# Side-chain changes in a minibinder against a Bacteroidales HTH LytTR-type domain-containing protein

Target sequence: MEEYLIISNANFLLRVASEQIAYVCSEGSYCTLRLTNGDEYTFSFNLVVFEKKIVEQLAKTAHFFARVGRNYIINSQHIFSINLNTSELVLYNERFTEKFTLHVSKEPLKQLKAILDNAIK

Starting minibinder, 65 residues: MSESEEEKIIELLVKKAVELVKEEGYSEDEAIEIVKKEVKKLPRRSRLKAYLKIYNALQKVEEEQ

In silico complex, binder last:
Amino acid sequence: MEEYLIISNANFLLRVASEQIAYVCSEGSYCTLRLTNGDEYTFSFNLVVFEKKIVEQLAKTAHFFARVGRNYIINSQHIFSINLNTSELVLYNERFTEKFTLHVSKEPLKQLKAILDNAIK
Amino acid sequence: MSESEEEKIIELLVKKAVELVKEEGYSEDEAIEIVKKEVKKLPRRSRLKAYLKIYNALQKVEEEQ
Repeated sequence: MEEYLIISNANFLLRVASEQIAYVCSEGSYCTLRLTNGDEYTFSFNLVVFEKKIVEQLAKTAHFFARVGRNYIINSQHIFSINLNTSELVLYNERFTEKFTLHVSKEPLKQLKAILDNAIK
Repeated sequence: MSESEEEKIIELLVKKAVELVKEEGYSEDEAIEIVKKEVKKLPRRSRLKAYLKIYNALQKVEEEQ
């Protein structure tokens, strides 16, 4: 049930549960992981490498991690709202210390909303 | 239907959606509508997973172009 992502090197280990991950954003050759509690961790590898770690280590939950444009991987389990008019994606629930509002490309956001609408009950 | 059988069906639907866009010229919206009929044949508990996998695969196709 509980899956953990582990990122480690000679001097550092991070172990986070899949549901603790809010999103990952690209900063060129670097990416930043943001957790639901607001903590941030920056890695010297890019978003593609981060995505591979998700797929390799989180076999049961990887599908929840959705690419939105070129710059974001978001945990769709935490989507609170999508507003296409403002191009805003809000992540929030009881695990979060505060709402995270992401400004993302409208086209992938529209597709993500459509997919979620199709999956509802 | 077993989880292994569901995963095989989901993978086939992902490949079909990608094929519709890359080889047959459908838009992502059109491809999703075409495969939606088959996604609905899956147990309800597996449908969100199927749609998310299709979405993620189509986003990668868009990035390659």

The site on this HTH LytTR-type domain-containing protein comprised mainly two stretches, His63 to Arg67 and a largely helical run from Pro108 to Lys121. The binder's third helix lay across both, while its second helix met target Ile115 and Asn118. All structures and binding changes described here were predicted by computation, not observed experimentally.

## Round 1: N56H

Binder Asn56, which hydrogen-bonded to the backbone of target Phe65 and Arg67, became histidine. Predicted affinity fell. Histidine bonded to target Glu51 instead, suggesting that the compact amide better suited the exposed strand backbone.

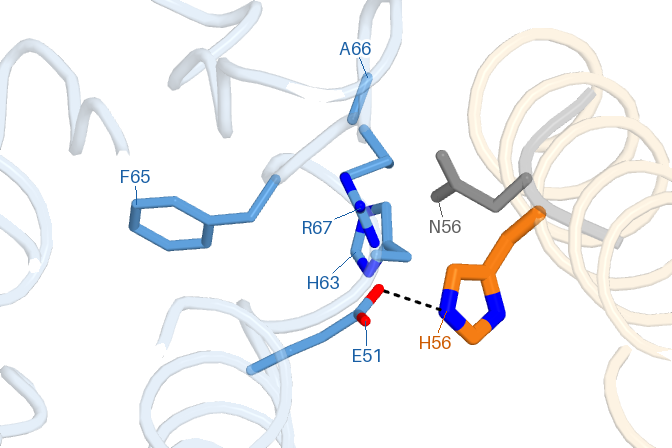
N56H (old side chain gray, new orange), with target Glu51, Phe65 and Arg67 in blue. Throughout, dashed lines are the polar contacts of just the one model drawn; the text goes by what most predictions agree on, which may be fewer bonds.

## Round 2: Y55T

Threonine replaced binder Tyr55, which lay against target Ala66, Arg67, Gln111, Leu112 and Ile115 and hydrogen-bonded to the backbone of Arg67 and Pro108. Predicted affinity fell sharply. No reliable bound arrangement emerged; threonine was probably too short to bridge the two stretches.

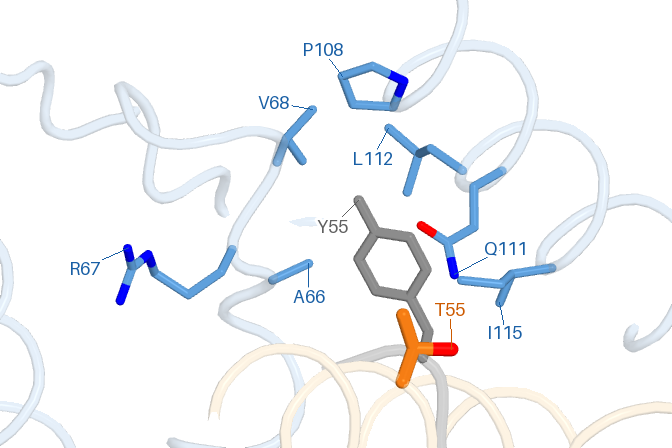
Y55T among target Ala66, Arg67, Pro108 and Leu112.

## Round 3: R44E

Binder Arg44, hydrogen-bonded to the backbone of target Ile120 and Lys121, was changed to glutamate. Predicted affinity stayed about level, and the change was not kept. Glutamate made no lasting contact, so these bonds to the target's tail apparently contributed little.

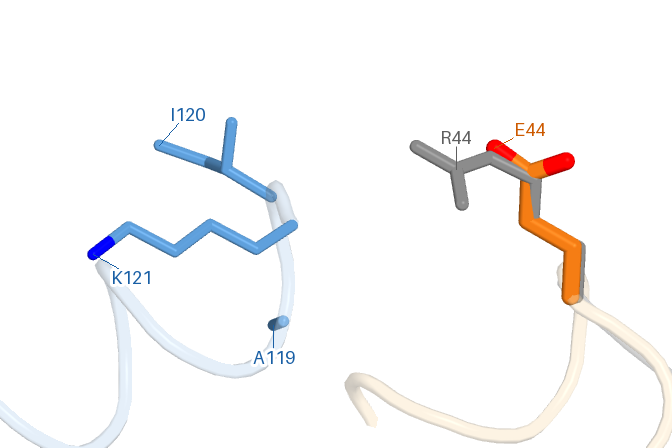
R44E near target Ile120 and Lys121.

## Round 4: L48F

Phenylalanine took the place of binder Leu48, which rested on target Ala119. By the model, the design was much less likely to bind. The ring additionally reached target Phe64 and Leu116, while binder Arg44 lost its bond to target Ile120. Despite touching more, the ring may have crowded the interface.

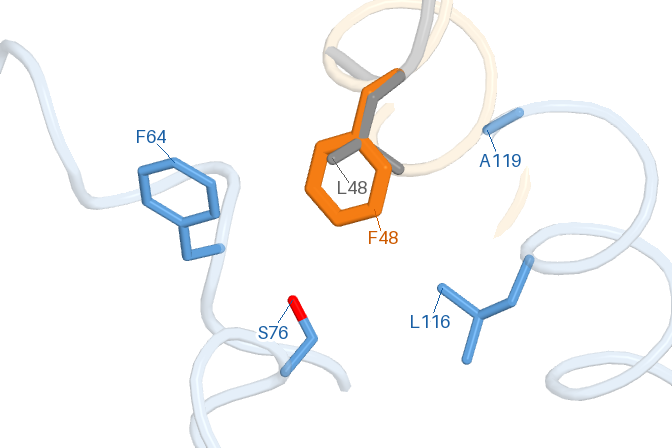
L48F with target Phe64, Leu116 and Ala119.

## Round 5: K49H

Binder Lys49, lying against target His63, became histidine. Predicted affinity was lower. The new residue still touched His63, but binder Lys53 no longer did, perhaps because the rigid ring disturbed their shared packing.

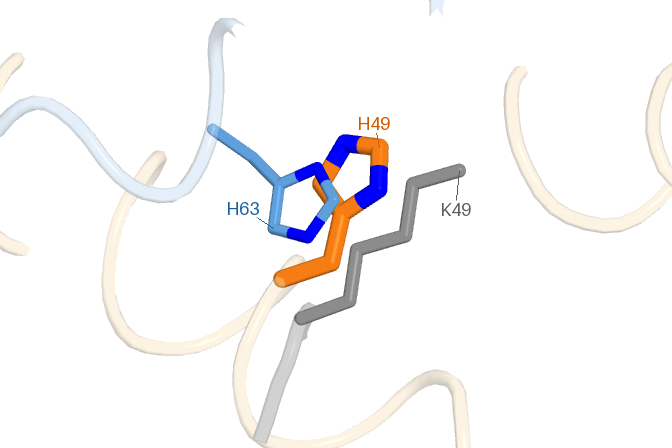
K49H beside target His63.

## Round 6: Y55W

Binder Tyr55, spanning the target's strand and helix, was enlarged to tryptophan. Predicted affinity fell. Tryptophan kept the backbone bond to target Arg67 and touched Pro108, Gln111 and Ile115, but lost Ala66, Leu112 and the bond to Pro108. The wider ring probably sat less deeply.

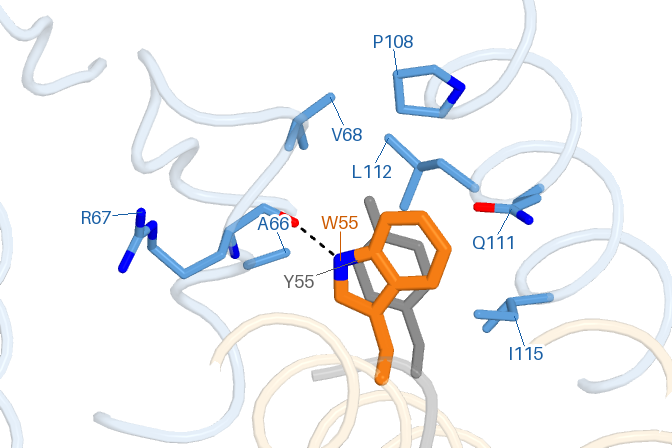
Y55W among target Arg67, Pro108, Gln111 and Ile115.

## Round 7: Y51E

Glutamate replaced binder Tyr51, which covered target Ile115, Asn118 and Ala119. The model rated this design less likely to bind. Glutamate retained only Ile115, and binder Ile32 and Lys36 lost their contacts with the target helix. A charge beside this hydrophobic patch was plausibly costly.

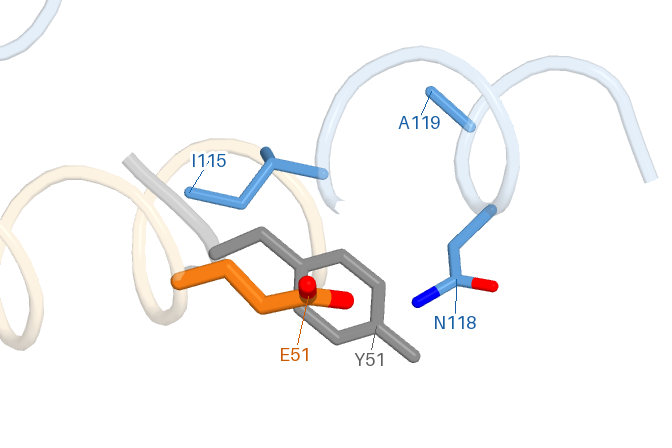
Y51E facing target Ile115, Asn118 and Ala119.

## Round 8: I32M and R44N

Binder Ile32, against target Ile115, became methionine, and binder Arg44, bonded to the target's tail, became asparagine. Together they gave lower predicted affinity. Methionine only grazed Ile115, asparagine found no stable partner, and binder Tyr55 lost target Leu112. Round 3 made I32M the likelier cause, though it was not isolated.

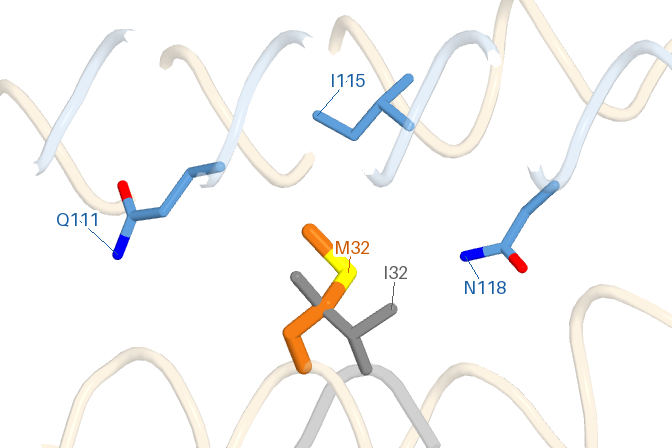
I32M near target Gln111, Ile115 and Asn118.

## Round 9: L52H and K60Q

Histidine replaced binder Leu52, which touched target His63 and Phe64, while glutamine replaced binder Lys60, salt-bridged to target Glu51. Predicted affinity was far lower. The binder could not be placed reliably, which might reflect poorer hydrophobic packing, the missing charge pair or both.

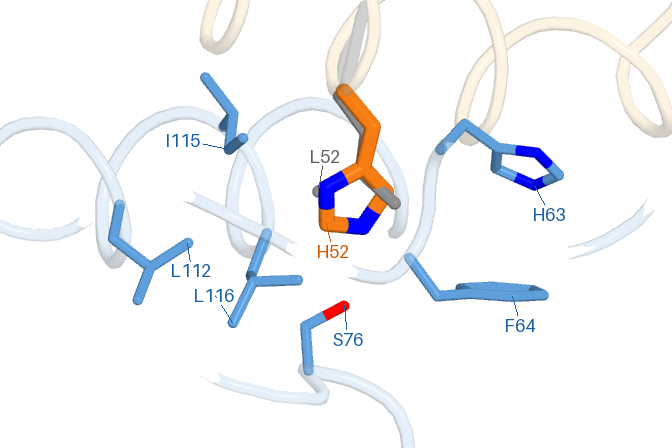
L52H beside target His63 and Phe64.

## Round 10: L52H and Y55M

Binder Leu52, on target His63 and Phe64, again became histidine, and the bridging binder Tyr55 became methionine. Predicted affinity fell steeply. The complex was again uncertain. Two central packing residues had changed at once, so their effects could not be separated.

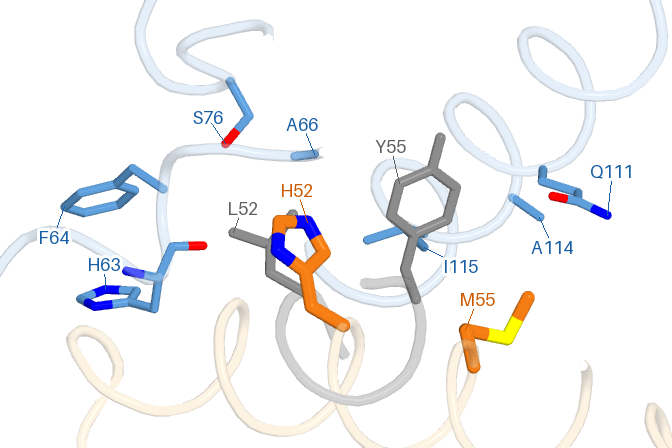
L52H and Y55M with target His63, Phe64, Ala66 and Gln111.

## Round 11: Y51G

Binder Tyr51, over target Ile115, Asn118 and Ala119, was reduced to glycine. Predicted affinity rose, making this the best design so far. Glycine scarcely reached Ile115, but binder Ile32 gained target Gln111, and binder Lys40 engaged target Asn118 and Lys121. Although some other contacts disappeared, removing the ring may have let the second helix settle against the target.

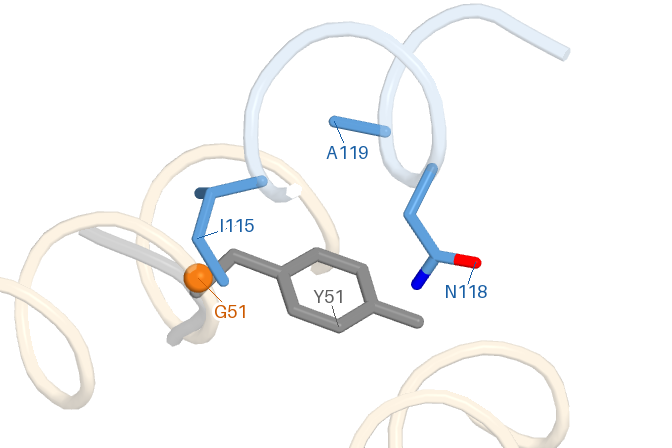
Y51G facing target Ile115, Asn118 and Ala119.

## Round 12: K53N

In the Y51G design, binder Lys53, which leaned on target His63, became asparagine. Binding was less likely, by the model. Asparagine hardly reached His63, suggesting that lysine's long aliphatic stem supplied packing that new contacts elsewhere did not replace.

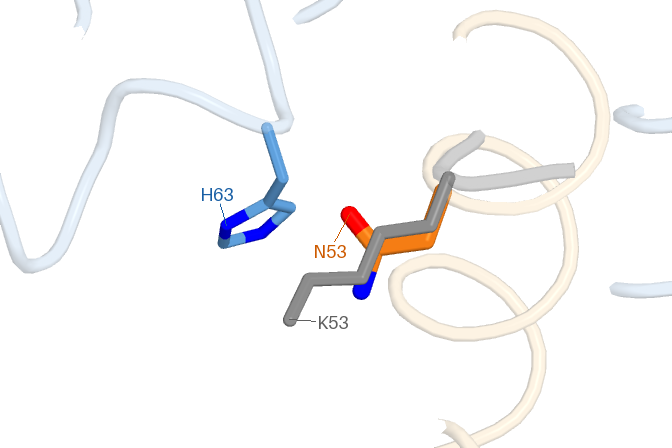
K53N beside target His63.

## Round 13: E63L

Leucine replaced binder Glu63, which touched target Arg67 and formed a salt bridge with it. Predicted affinity rose greatly, and the change joined Y51G in the best design so far. Leucine lay against target Arg67 and Arg70, while binder Tyr55 and Asn56 gained bonds to the backbone of target Pro108 and His63, respectively. Covering the arginines' nonpolar stems was probably worth more than an exposed ion pair.

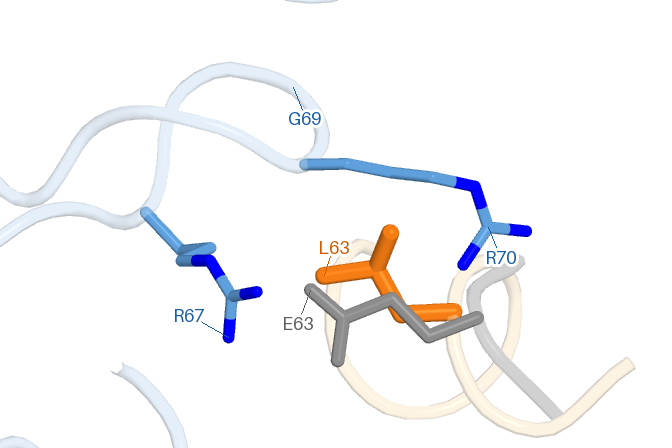
E63L with target Arg67, Gly69 and Arg70.

## Round 14: Q59E

Binder Gln59, hydrogen-bonded to target Gln111, became glutamate. Predicted affinity was much lower. Glutamate instead contacted target Arg67 and the Gly69 backbone; binder Tyr55 lost its bond to target Pro108, and binder Ile32 lost target Ile115. Unlike an amide, a carboxylate cannot donate a hydrogen bond, and its attraction to Arg67 may have shifted the binder.

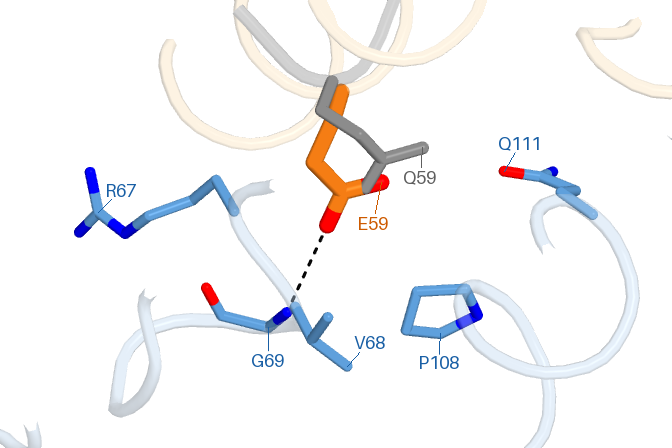
Q59E among target Arg67, Gly69 and Gln111.

## Round 15: G51I

Isoleucine replaced binder Gly51, which only brushed target Ile115. The design became far less likely to bind, by the model. No dependable complex was obtained. Because the larger tyrosine had been accommodated in the starting design, branching close to the backbone was a likelier problem than size alone.

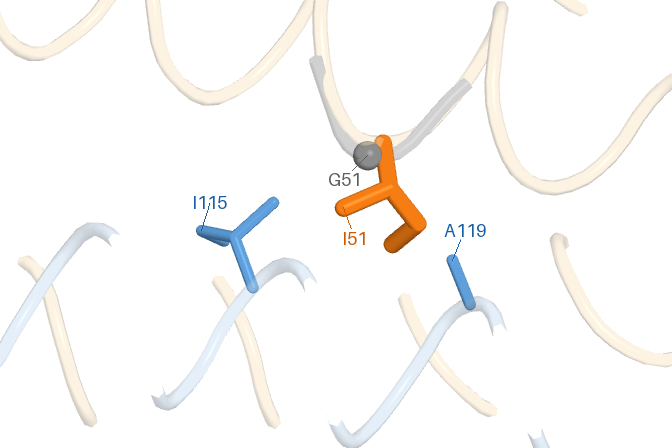
G51I facing target Ile115 and Ala119.

## Round 16: E19R and K49E

Binder Glu19, on the first helix and without lasting target contact, became arginine, and binder Lys49, against target His63, became glutamate. Predicted affinity was essentially unchanged, and neither change was kept. Arginine remained unengaged, while glutamate preserved the His63 contact.

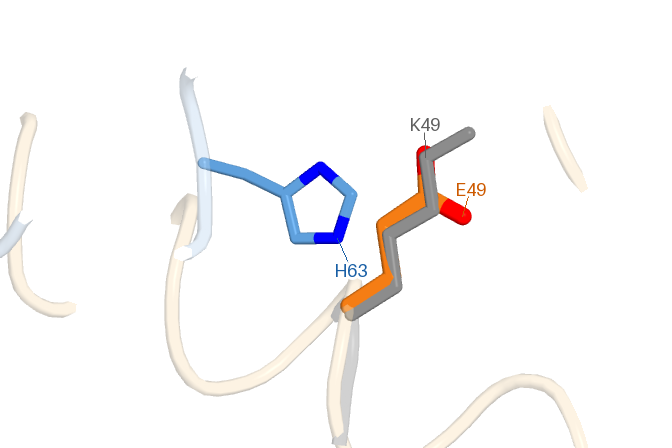
K49E beside target His63.

## Round 17: Y55F

Phenylalanine replaced binder Tyr55, which touched target Ala66, Gln111 and Leu112 and bonded to the Arg67 and Pro108 backbone. Predicted affinity fell. The ring kept its packing and added target Val68 and Pro108, but both hydrogen bonds vanished, implying that the hydroxyl mattered.

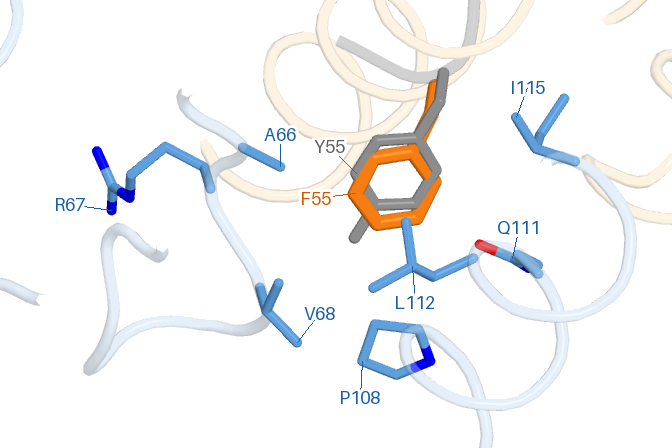
Y55F among target Ala66, Val68, Pro108 and Leu112.

## Round 18: K49E

Binder Lys49, on target His63, became glutamate, this time alone. Predicted affinity held roughly steady, and lysine was retained. The contact persisted. Given the histidine result in round 5, flexibility seemed to matter more here than charge.

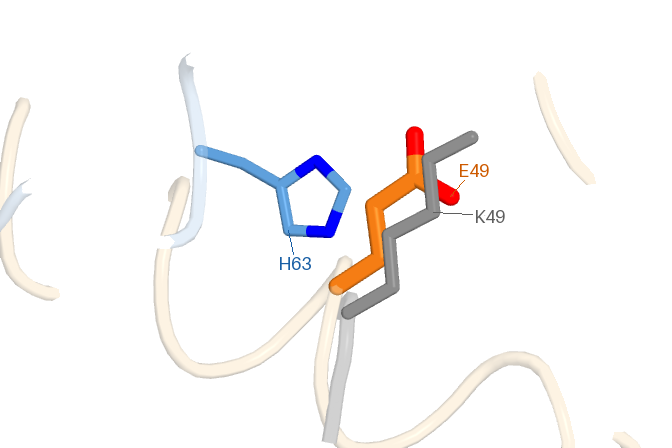
K49E with target His63.

## Round 19: D29M and K40Q

On the binder's second helix, Asp29 became methionine and Lys40 became glutamine. The aspartate had bonded to target Gln111 near the like-charged Glu107; the lysine had bonded to the backbone of target Asn118 and Lys121. Predicted affinity was higher, and both changes were kept. Methionine lay along target Lys110, Gln111 and Ala114, and glutamine bonded to both backbone and side chain of Asn118. Reduced repulsion, added packing and the amide's bonds could each have helped, but neither change was tested alone.

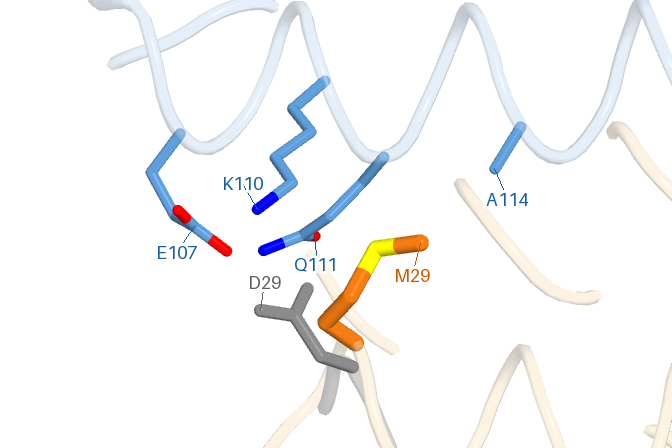
D29M near target Glu107, Lys110, Gln111 and Ala114.

## The final design and what the target wants

The best design overall carried D29M, K40Q, Y51G and E63L, and its predicted affinity was far higher than that of the start.

Final sequence: MSESEEEKIIELLVKKAVELVKEEGYSEMEAIEIVKKEVQKLPRRSRLKAGLKIYNALQKVELEQ

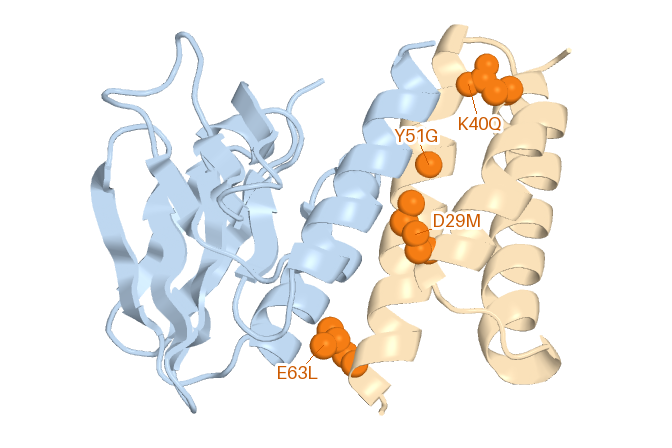
The final complex, with the target pale blue, the binder pale orange and changed side chains as orange spheres.

The predictions favored a third helix anchored by binder Tyr55, whose ring fitted between the target's strand and helix while bonding to the backbone. Around it they favored amides at binder positions 56 and 59, leucine at 48, the long lysine at 53, and leucine at 63 against the target's arginines. Binder Leu52 and Ile32 supplied hydrophobic packing, although they were changed only alongside other residues. Glycine was preferred at binder position 51, and methionine at 29 with glutamine at 40 was favored as a pair along the target helix.

Charge reversal was tolerated at binder positions 44 and 49. The predictions disfavored every tested replacement of Tyr55, rings at 48, 49 and 56, glutamate at 51 or 59, and isoleucine at 51. Side-chain fit and well-placed hydrogen bonds appeared to matter more than simply touching more of the target.